Scientist: How can a helical minibinder grip a surface where small hydrophobic patches lie among charged side chains and exposed backbone? That is the problem at this site on the HTH-type transcriptional regulator YesS.

The target sequence is: MRPYLEHVSVSDDASWSLLNRRLDDAIPFQWHHHPEFELTLTLNSVGQRFVGDSVGNYAHGDLVLVGPNLPHSWASQAKIAQDGPHVALVFWFRREWIEAAIAGSVELQPVKALIDRAAGGLAFRPETGLGLRQDFEAIFGLPPVEKLLSLFSILARLAEAKDAKPLSRTVPPQDSGNRSRLDRTLIFLHQHYVEDIGLDALAEVAALSVSGLHRMFVRHTGGSVIDYVTGLRIGDASARLSSGTAPIGFIAEAVGYRSLANFNRQFKALRGMTPRQYRAKFRNAARPDPSRLPPPSGNGVS

The starting binder is: MKDIKKEFVEYLSEIKQLAEESGNDKVAEMFSEIIDEIEKSKDDSAEGIEEILRKIKEKQPDDLRRLLQEIISTFVFFYLDD

The two are predicted to dock like this:
């Protein structure tokens, strides 16, 4: 799947953009890129993130800085607070803008080092993300100057984080052992889960026997390859059901099922309801409350 | 040198609290058990913490197991991977 170019809008009274994204159902997989840096704090959500050639897991408090034009996506697996939304608090800013601001201030040179390190993406410990949660949440209610100052305060604090880890890098070409094999396997599955994937072909991707692939996969992911692929397909189907009007049969085929009966069975097993019930419940829940007509919010999009 | 055990217990406590506030009793109980086992353990290493997490995960139904697996994977990435 090729990443698509996403357009990030900046309002007339700002030099950068932010979004308080709240999703009742799921953070859907959307493989995309843009020229802006992206700083994302993810709350009340666990799942996978895909950043360049990196596949990783995220949990509550996950904080990631993605560099310009680096393809990326999240895919949620679960919430912690079931009655609350998945939350993604997202900041976007251009390289040329941030570098111009930094160039004039010696005190901001650590931020220069931070953004240079982020070219392949940086992940921060969830404890770091939770330590900044109040700042990330408060920024949306600040006047424009204070928003800008808060952005730099957050970046300066992140520049001091010694435990940040790079995400996308050249996979070591040799001798990384099971980690390299697992990474290739996961990348392949996330790119091809809608296709009929044979275990022999997947074992060749991993450079393992079928039994070796199975053992490695169970050890790291806690389930079988088939369980993992089922989770990806049903997650994708859930997103399509809640966000669109495509017929259920077309969705089943689009996410990799050749049998609607099998799709319905597996969907109900993982979601506790039929695809039709899921669509009715979660599409209607996403509608605005007609009793509340507040003024337009800033950059917030749901 | 930071105390990995203390920092991670504080993190887990925030997740437990979030689950409690939402009335998700099964999740809150799982994290309460994890915290208790980590605090009772004499093994303060990251490897010891991973072992406790995986042991408790094996006892869980599928939905809780998947949730805990994501927590385990994140912990391993930051504290055990080079």
């Amino acid at each position: 799947m090729r990443p698509y170019l996403e357009h990030v809008s900046v309002s007339d009274d700002a030099s950068w953009s932010l979004l308080n994204r709240r999703l009742d159902d799921a953070i859907p997989f959307q493989w995309h890129h843009h020229p802006e840096f992206e700083l994302t704090l993810t709350l009340n959500s666990v799942g996978q993130r895909f950043v360049g050639d990196s596949v990783g897991n995220y949990a509550h408090g996950d904080l990631v800085l993605v560099g310009p034009n680096l393809p990326h996506s999240w895919a949620s697996q679960a919430k912690i607070a079931q009655d609350g939304p998945h939350v993604a608090l997202v900041f976007w800013f251009r390289r040329e803008w941030i570098e111009a601001a930094i160039a004039g201030s010696v005190e901001l040179q650590p931020v220069k080092a931070l953004i240079d390190r982020a070219a392949g993406g940086l992940a921060f410990r969830p404890e770091t993300g939770l330590g900044l949660r109040q700042d990330f949440e408060a920024i949306f209610g600040l006047p424009p100057v204070e928003k800008l100052l808060s952005l730099f305060s957050i970046l300066a604090r992140l520049a001091e984080a010694k435990d940040a880890k790079p995400l996308s890098r050249t996979v070591p070409p040799q001798d990384s052992g099971n980690r390299s094999r697992l990474d290739r396997t996961l990348i392949f599955l996330h790119q091809h889960y809608v296709e009929d994937i044979g275990l022999d072909a997947l074992a060749e991707v991993a450079a393992l026997s079928v039994s070796g692939l199975h053992r490695m996969f169970v050890r790291h992911t806690g389930g079988s390859v088939i369980d993992y692929v089922t989770g990806l397909r049903i997650g994708d189907a859930s997103a399509r059901l809640s966000s669109g009007t495509a017929p259920i049969g077309f969705i089943a085929e689009a996410v990799g099922y050749r049998s609607l009966a099998n799709f319905n069975r597996q969907f109900k097993a993982l979601r506790g309801m039929t695809p039709r019930q899921y669509r009715a419940k979660f599409r209607n829940a996403a509608r605005p409350d007609p009793s509340r007509l507040p003024p337009p919010s800033g950059n917030g999009v749901s | 040198m930071k105390d990995i055990k203390k920092e991670f217990v504080e993190y887990l406590s925030e997740i437990k609290q979030l689950a409690e506030e939402s009335g998700n009793d099964k999740v809150a109980e799982m994290f309460s058990e994890i915290i208790d086992e980590i605090e009772k353990s004499k093994d303060d290493s990251a490897e010891g913490i991973e072992e406790i997490l995986r042991k408790i995960k094996e006892k869980q139904p599928d939905d809780l197991r998947r949730l805990l697996q994501e927590i385990i994977s994140t912990f391993v990435f930051f504290y055990l991977d080079d």

Colleague: Its first and fourth helices supply most of the contacts. Every structure and outcome here is a computed prediction, not a laboratory measurement. Each binder mutant is compared with the baseline, the best design so far.

Scientist: Suppose I claim that V27D binds better than the baseline. Do you agree?

Colleague: I disagree; it is predicted to bind worse. Either side chain, on helix 2, only grazes the target's I80. A charge may be unwelcome beside that hydrophobic residue, and a new salt bridge from binder E14 to target R133 does not make up the loss.

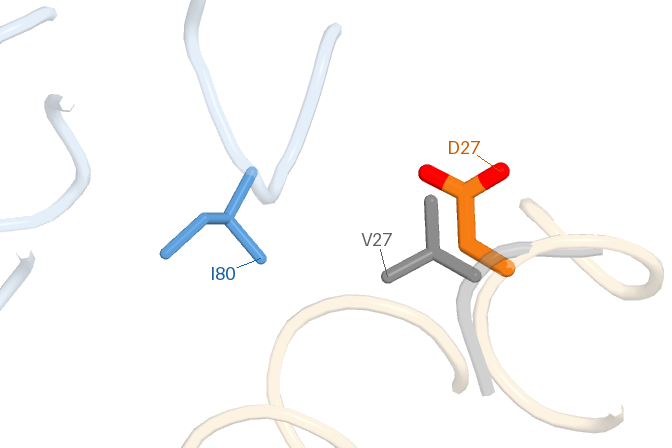
V27D beside target I80, with the old side chain gray, the new one orange and the target blue. Throughout, dashed lines are the polar contacts of just the one model drawn; the text goes by what most predictions agree on, which may be fewer bonds.

Scientist: Gain, loss or no change from F78W?

Colleague: No real change in predicted binding, so F78 stays. Both rings, on helix 4, lie against target A123, F124, R125, P126 and K165. The larger ring seems to fit without benefit, while binder Y11 loses contact with target E127, and binder T74 with target P126.

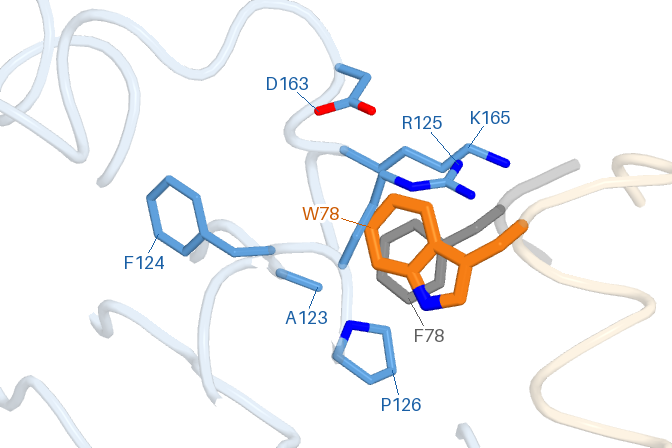
F78W among target A123, F124, R125, P126, D163 and K165.

Scientist: If we make L67F, do we lose affinity?

Colleague: Yes, predicted affinity falls sharply. L67, on helix 4, rests against target V46, whereas the mutant cannot be placed reliably on the target. The rigid ring may be too bulky, but there are no dependable new contacts to confirm that.

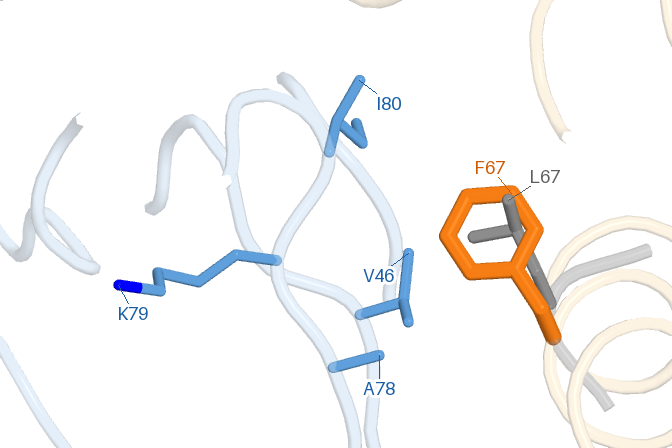
L67F near target V46, A78, K79 and I80.

Scientist: Would you agree that R54E makes a better binder?

Colleague: No, it is predicted to be about equal, and R54 stays. Neither residue at this helix 3 position keeps a consistent contact with the target, which probably explains why reversing the charge matters so little.

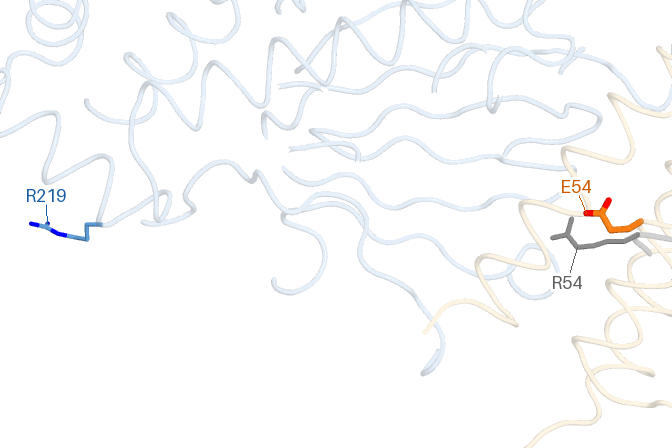
R54E shown with target R219.

Scientist: Does F78Y bring a gain, a loss or no change?

Colleague: A predicted loss. Tyrosine adds hydrogen bonds to target R49 and the backbone of target F124, but gives up packing against target K165. Binder T74 also leaves target P126, though tryptophan causes that without harm. The lost lysine contact, or the cost of stripping water from a hydroxyl, is a likelier cause.

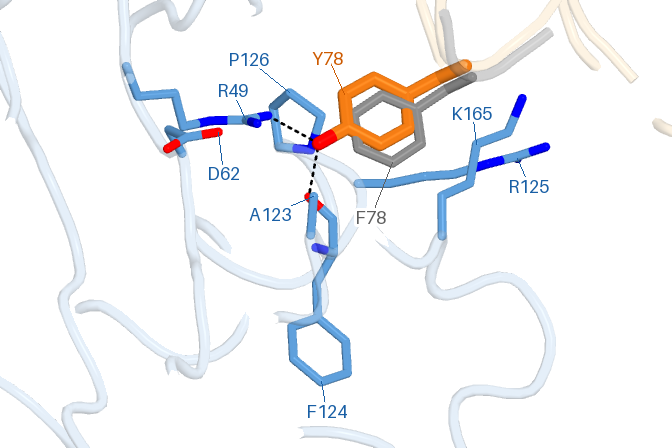
F78Y among target R49, A123, F124, R125, P126 and K165.

Scientist: Does Y11R cost us affinity?

Colleague: Yes, a great deal in the prediction. Y11, on helix 1, hydrogen-bonds to the backbone of target H60 and lies against target P126, E127 and L130. With arginine, no convincing bound arrangement emerges. A flexible, charged chain presumably cannot replace a ring that both packs and positions a hydroxyl.

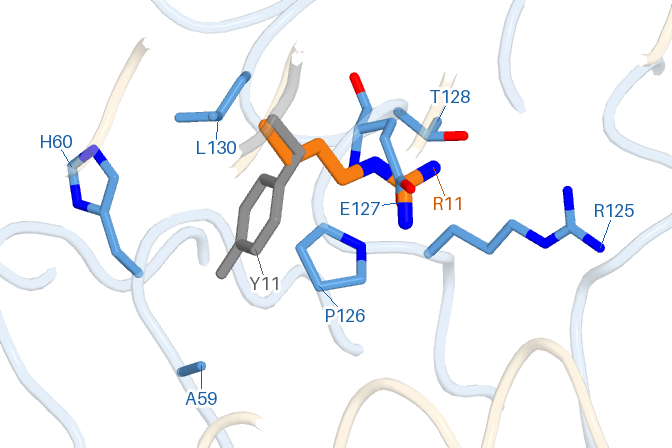
Y11R laid onto the earlier design's pose, near target H60, P126, E127 and L130.

Scientist: Take the claim that E70Y beats the baseline. Agree or disagree?

Colleague: Agree; it is predicted to bind better and becomes the baseline. On helix 4, glutamate touches target V46, G47 and N57 and hydrogen-bonds to target Q48 and N57. Tyrosine drops those bonds, keeps the packing and reaches target Q77, while binder S73 gains a hydrogen bond to target N57. A broad ring seems to cover these strands better.

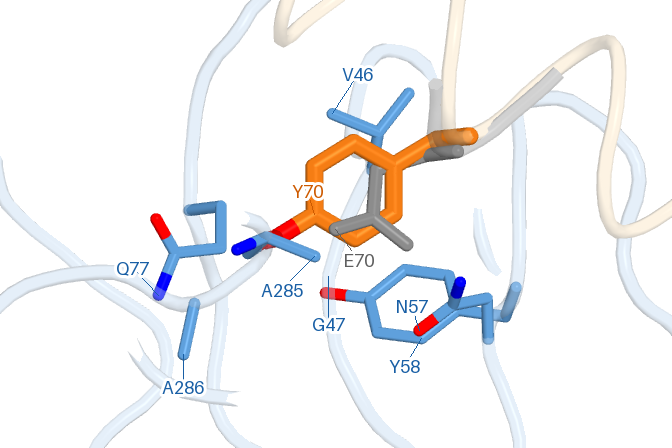
E70Y with target V46, G47, N57, Y58 and Q77.

Scientist: And N24E: gain, loss or no change?

Colleague: A predicted gain, so it joins E70Y in the baseline. This loop residue trades a hydrogen bond to the backbone of target I80 for one to that of target Q82, and also nestles against Q82. The longer reach may suit that target loop. A new hydrogen bond from binder Y79 to target R125 could contribute too.

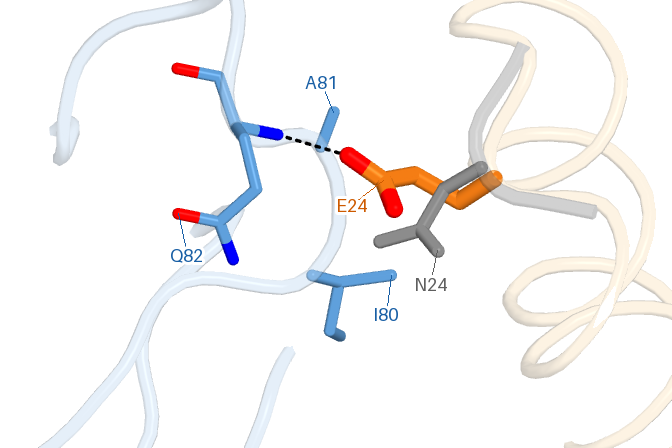
N24E beside target I80, A81 and Q82.

Scientist: If we make Y70D, does affinity drop?

Colleague: Yes, modelled affinity falls, so Y70 stays. Aspartate hydrogen-bonds to target N57, Q77 and the G47 backbone, but retains only V46 among the ring's packing partners. Binder R66 gains contact with target Q77, while binder E7 comes near the like-charged target E127. As with glutamate, polar bonds here appear to be worth less than aromatic coverage.

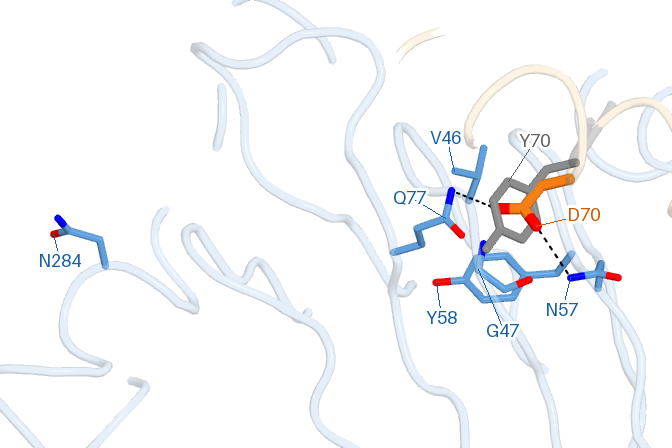
Y70D with target V46, G47, N57, Y58 and Q77.

Scientist: Say I call A19N the better binder. Do you agree?

Colleague: I disagree; it is predicted to bind far worse. A19, on helix 1, just brushes target I80, and the mutant has no trustworthy placement. Perhaps the space is too tight for a larger residue, or asparagine weakens the helix; the contacts cannot settle it.

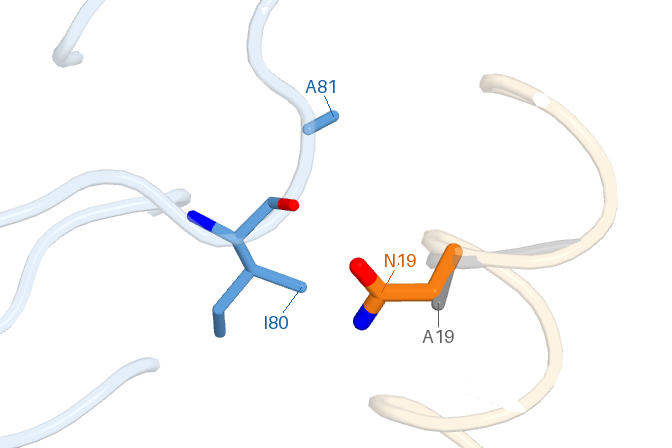
A19N laid onto the earlier design's pose, beside target I80 and A81.

Scientist: Is A19Y a gain, a loss or neither?

Colleague: A large predicted loss. Tyrosine packs against target I80 and hydrogen-bonds to its backbone, but binder I15, S22 and E24 lose their packing against target I80, A81 and Q82, respectively. The ring seems to wedge its neighbours away. Together with the asparagine result, that suggests a need for something small.

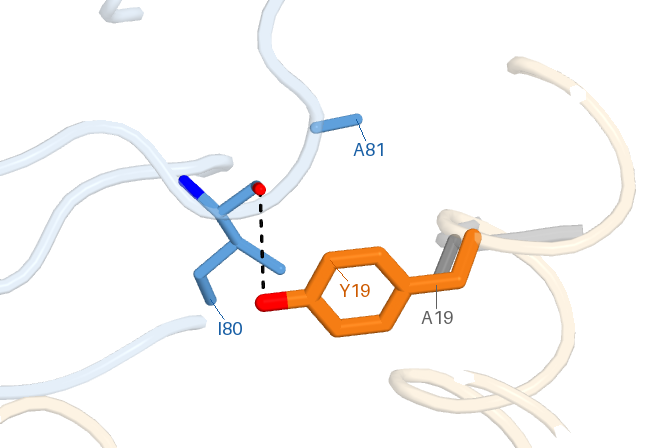
A19Y beside target I80 and A81.

Scientist: Would we give up affinity with T74F?

Colleague: Yes, computed affinity falls. T74, on helix 4, touches target P126, and phenylalanine adds target Y58, A59 and D62. However, target E127 loses binder Y11 and meets binder E7 instead. That pairing of negative charges, or covering the target's acidic D62 with a ring, may outweigh the added packing.

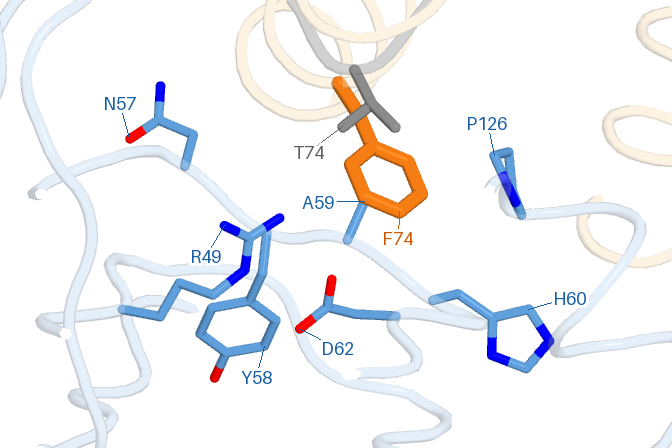
T74F among target Y58, A59, H60, D62 and P126.

Scientist: The claim is that S73N improves on the baseline. Agree or disagree?

Colleague: Disagree; predicted binding is about equal, so S73 stays. On helix 4, both residues touch target N57 and hydrogen-bond to it. Either small polar side chain apparently does the job.

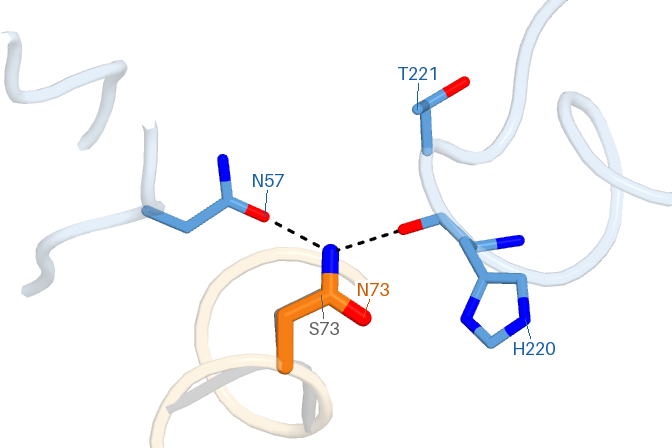
S73N with the old binder laid onto the new pose, showing target N57, H220 and T221.

Scientist: What comes of F77I: gain, loss or no change?

Colleague: A loss is predicted. F77, on helix 4, lies against target K165 and hydrogen-bonds to it through its own backbone, whereas isoleucine hardly reaches it. A flat ring probably suits the lysine's hydrocarbon stem better than a shorter, branched chain does.

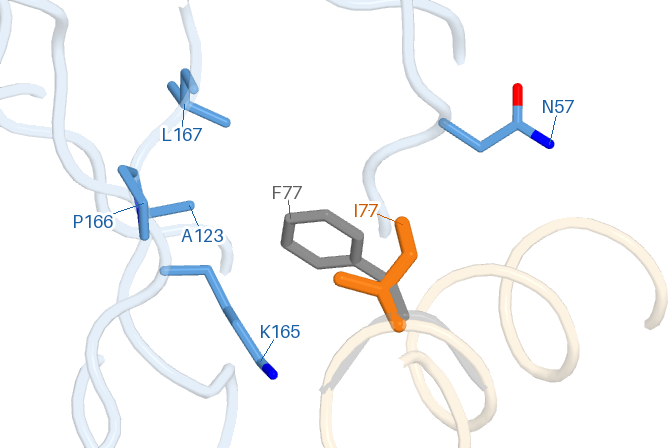
F77I near target N57, A123, K165, P166 and L167.

Scientist: If we make L18N, do we lose affinity?

Colleague: Yes, the expected drop is large. L18, on helix 1, sits against target N44, I80 and A81, and with asparagine the complex becomes too uncertain to read. The likely cause is a polar amide where the target offers mostly nonpolar surface.

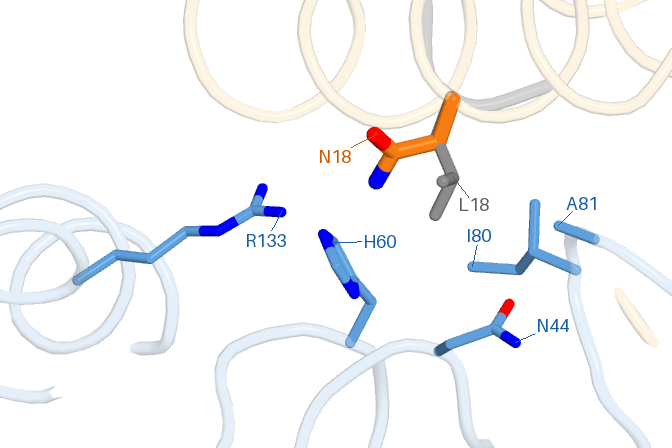
L18N laid onto the earlier design's pose, near target N44, H60, I80 and A81.

Scientist: Which design is best overall?

Colleague: E70Y+N24E, which is predicted to bind far better than the start and has a confidently modelled interface.

Its sequence is: MKDIKKEFVEYLSEIKQLAEESGEDKVAEMFSEIIDEIEKSKDDSAEGIEEILRKIKEKQPDDLRRLLQYIISTFVFFYLDD

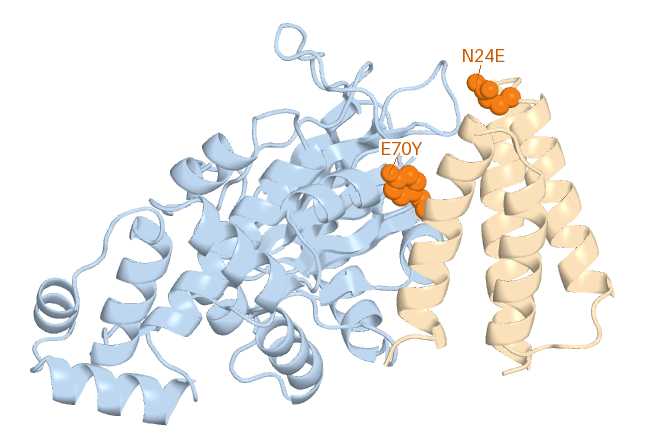
The final complex, with the target pale blue, the binder pale orange and the E70Y+N24E side chains as orange spheres.

Scientist: So what does this target want from a binder?

Colleague: The predictions favor aromatic residues spread across the interface: binder Y11 and F78 around target P126, Y70 over the target's V46 and N57 strands, and F77 against target K165. They favor leucine at binder positions 18 and 67, a small alanine at 19, and glutamate at 24 reaching target Q82. In the binder, tryptophan at 78, asparagine at 73 and a charge reversal at 54 are tolerated.

They disfavor added bulk at binder positions 19, 67 and 74, aspartate at 27 or 70, arginine at 11, asparagine at 18, isoleucine at 77 and a ring hydroxyl at 78. Extra contacts alone do not ensure better predicted binding here, so weigh each against the packing it displaces.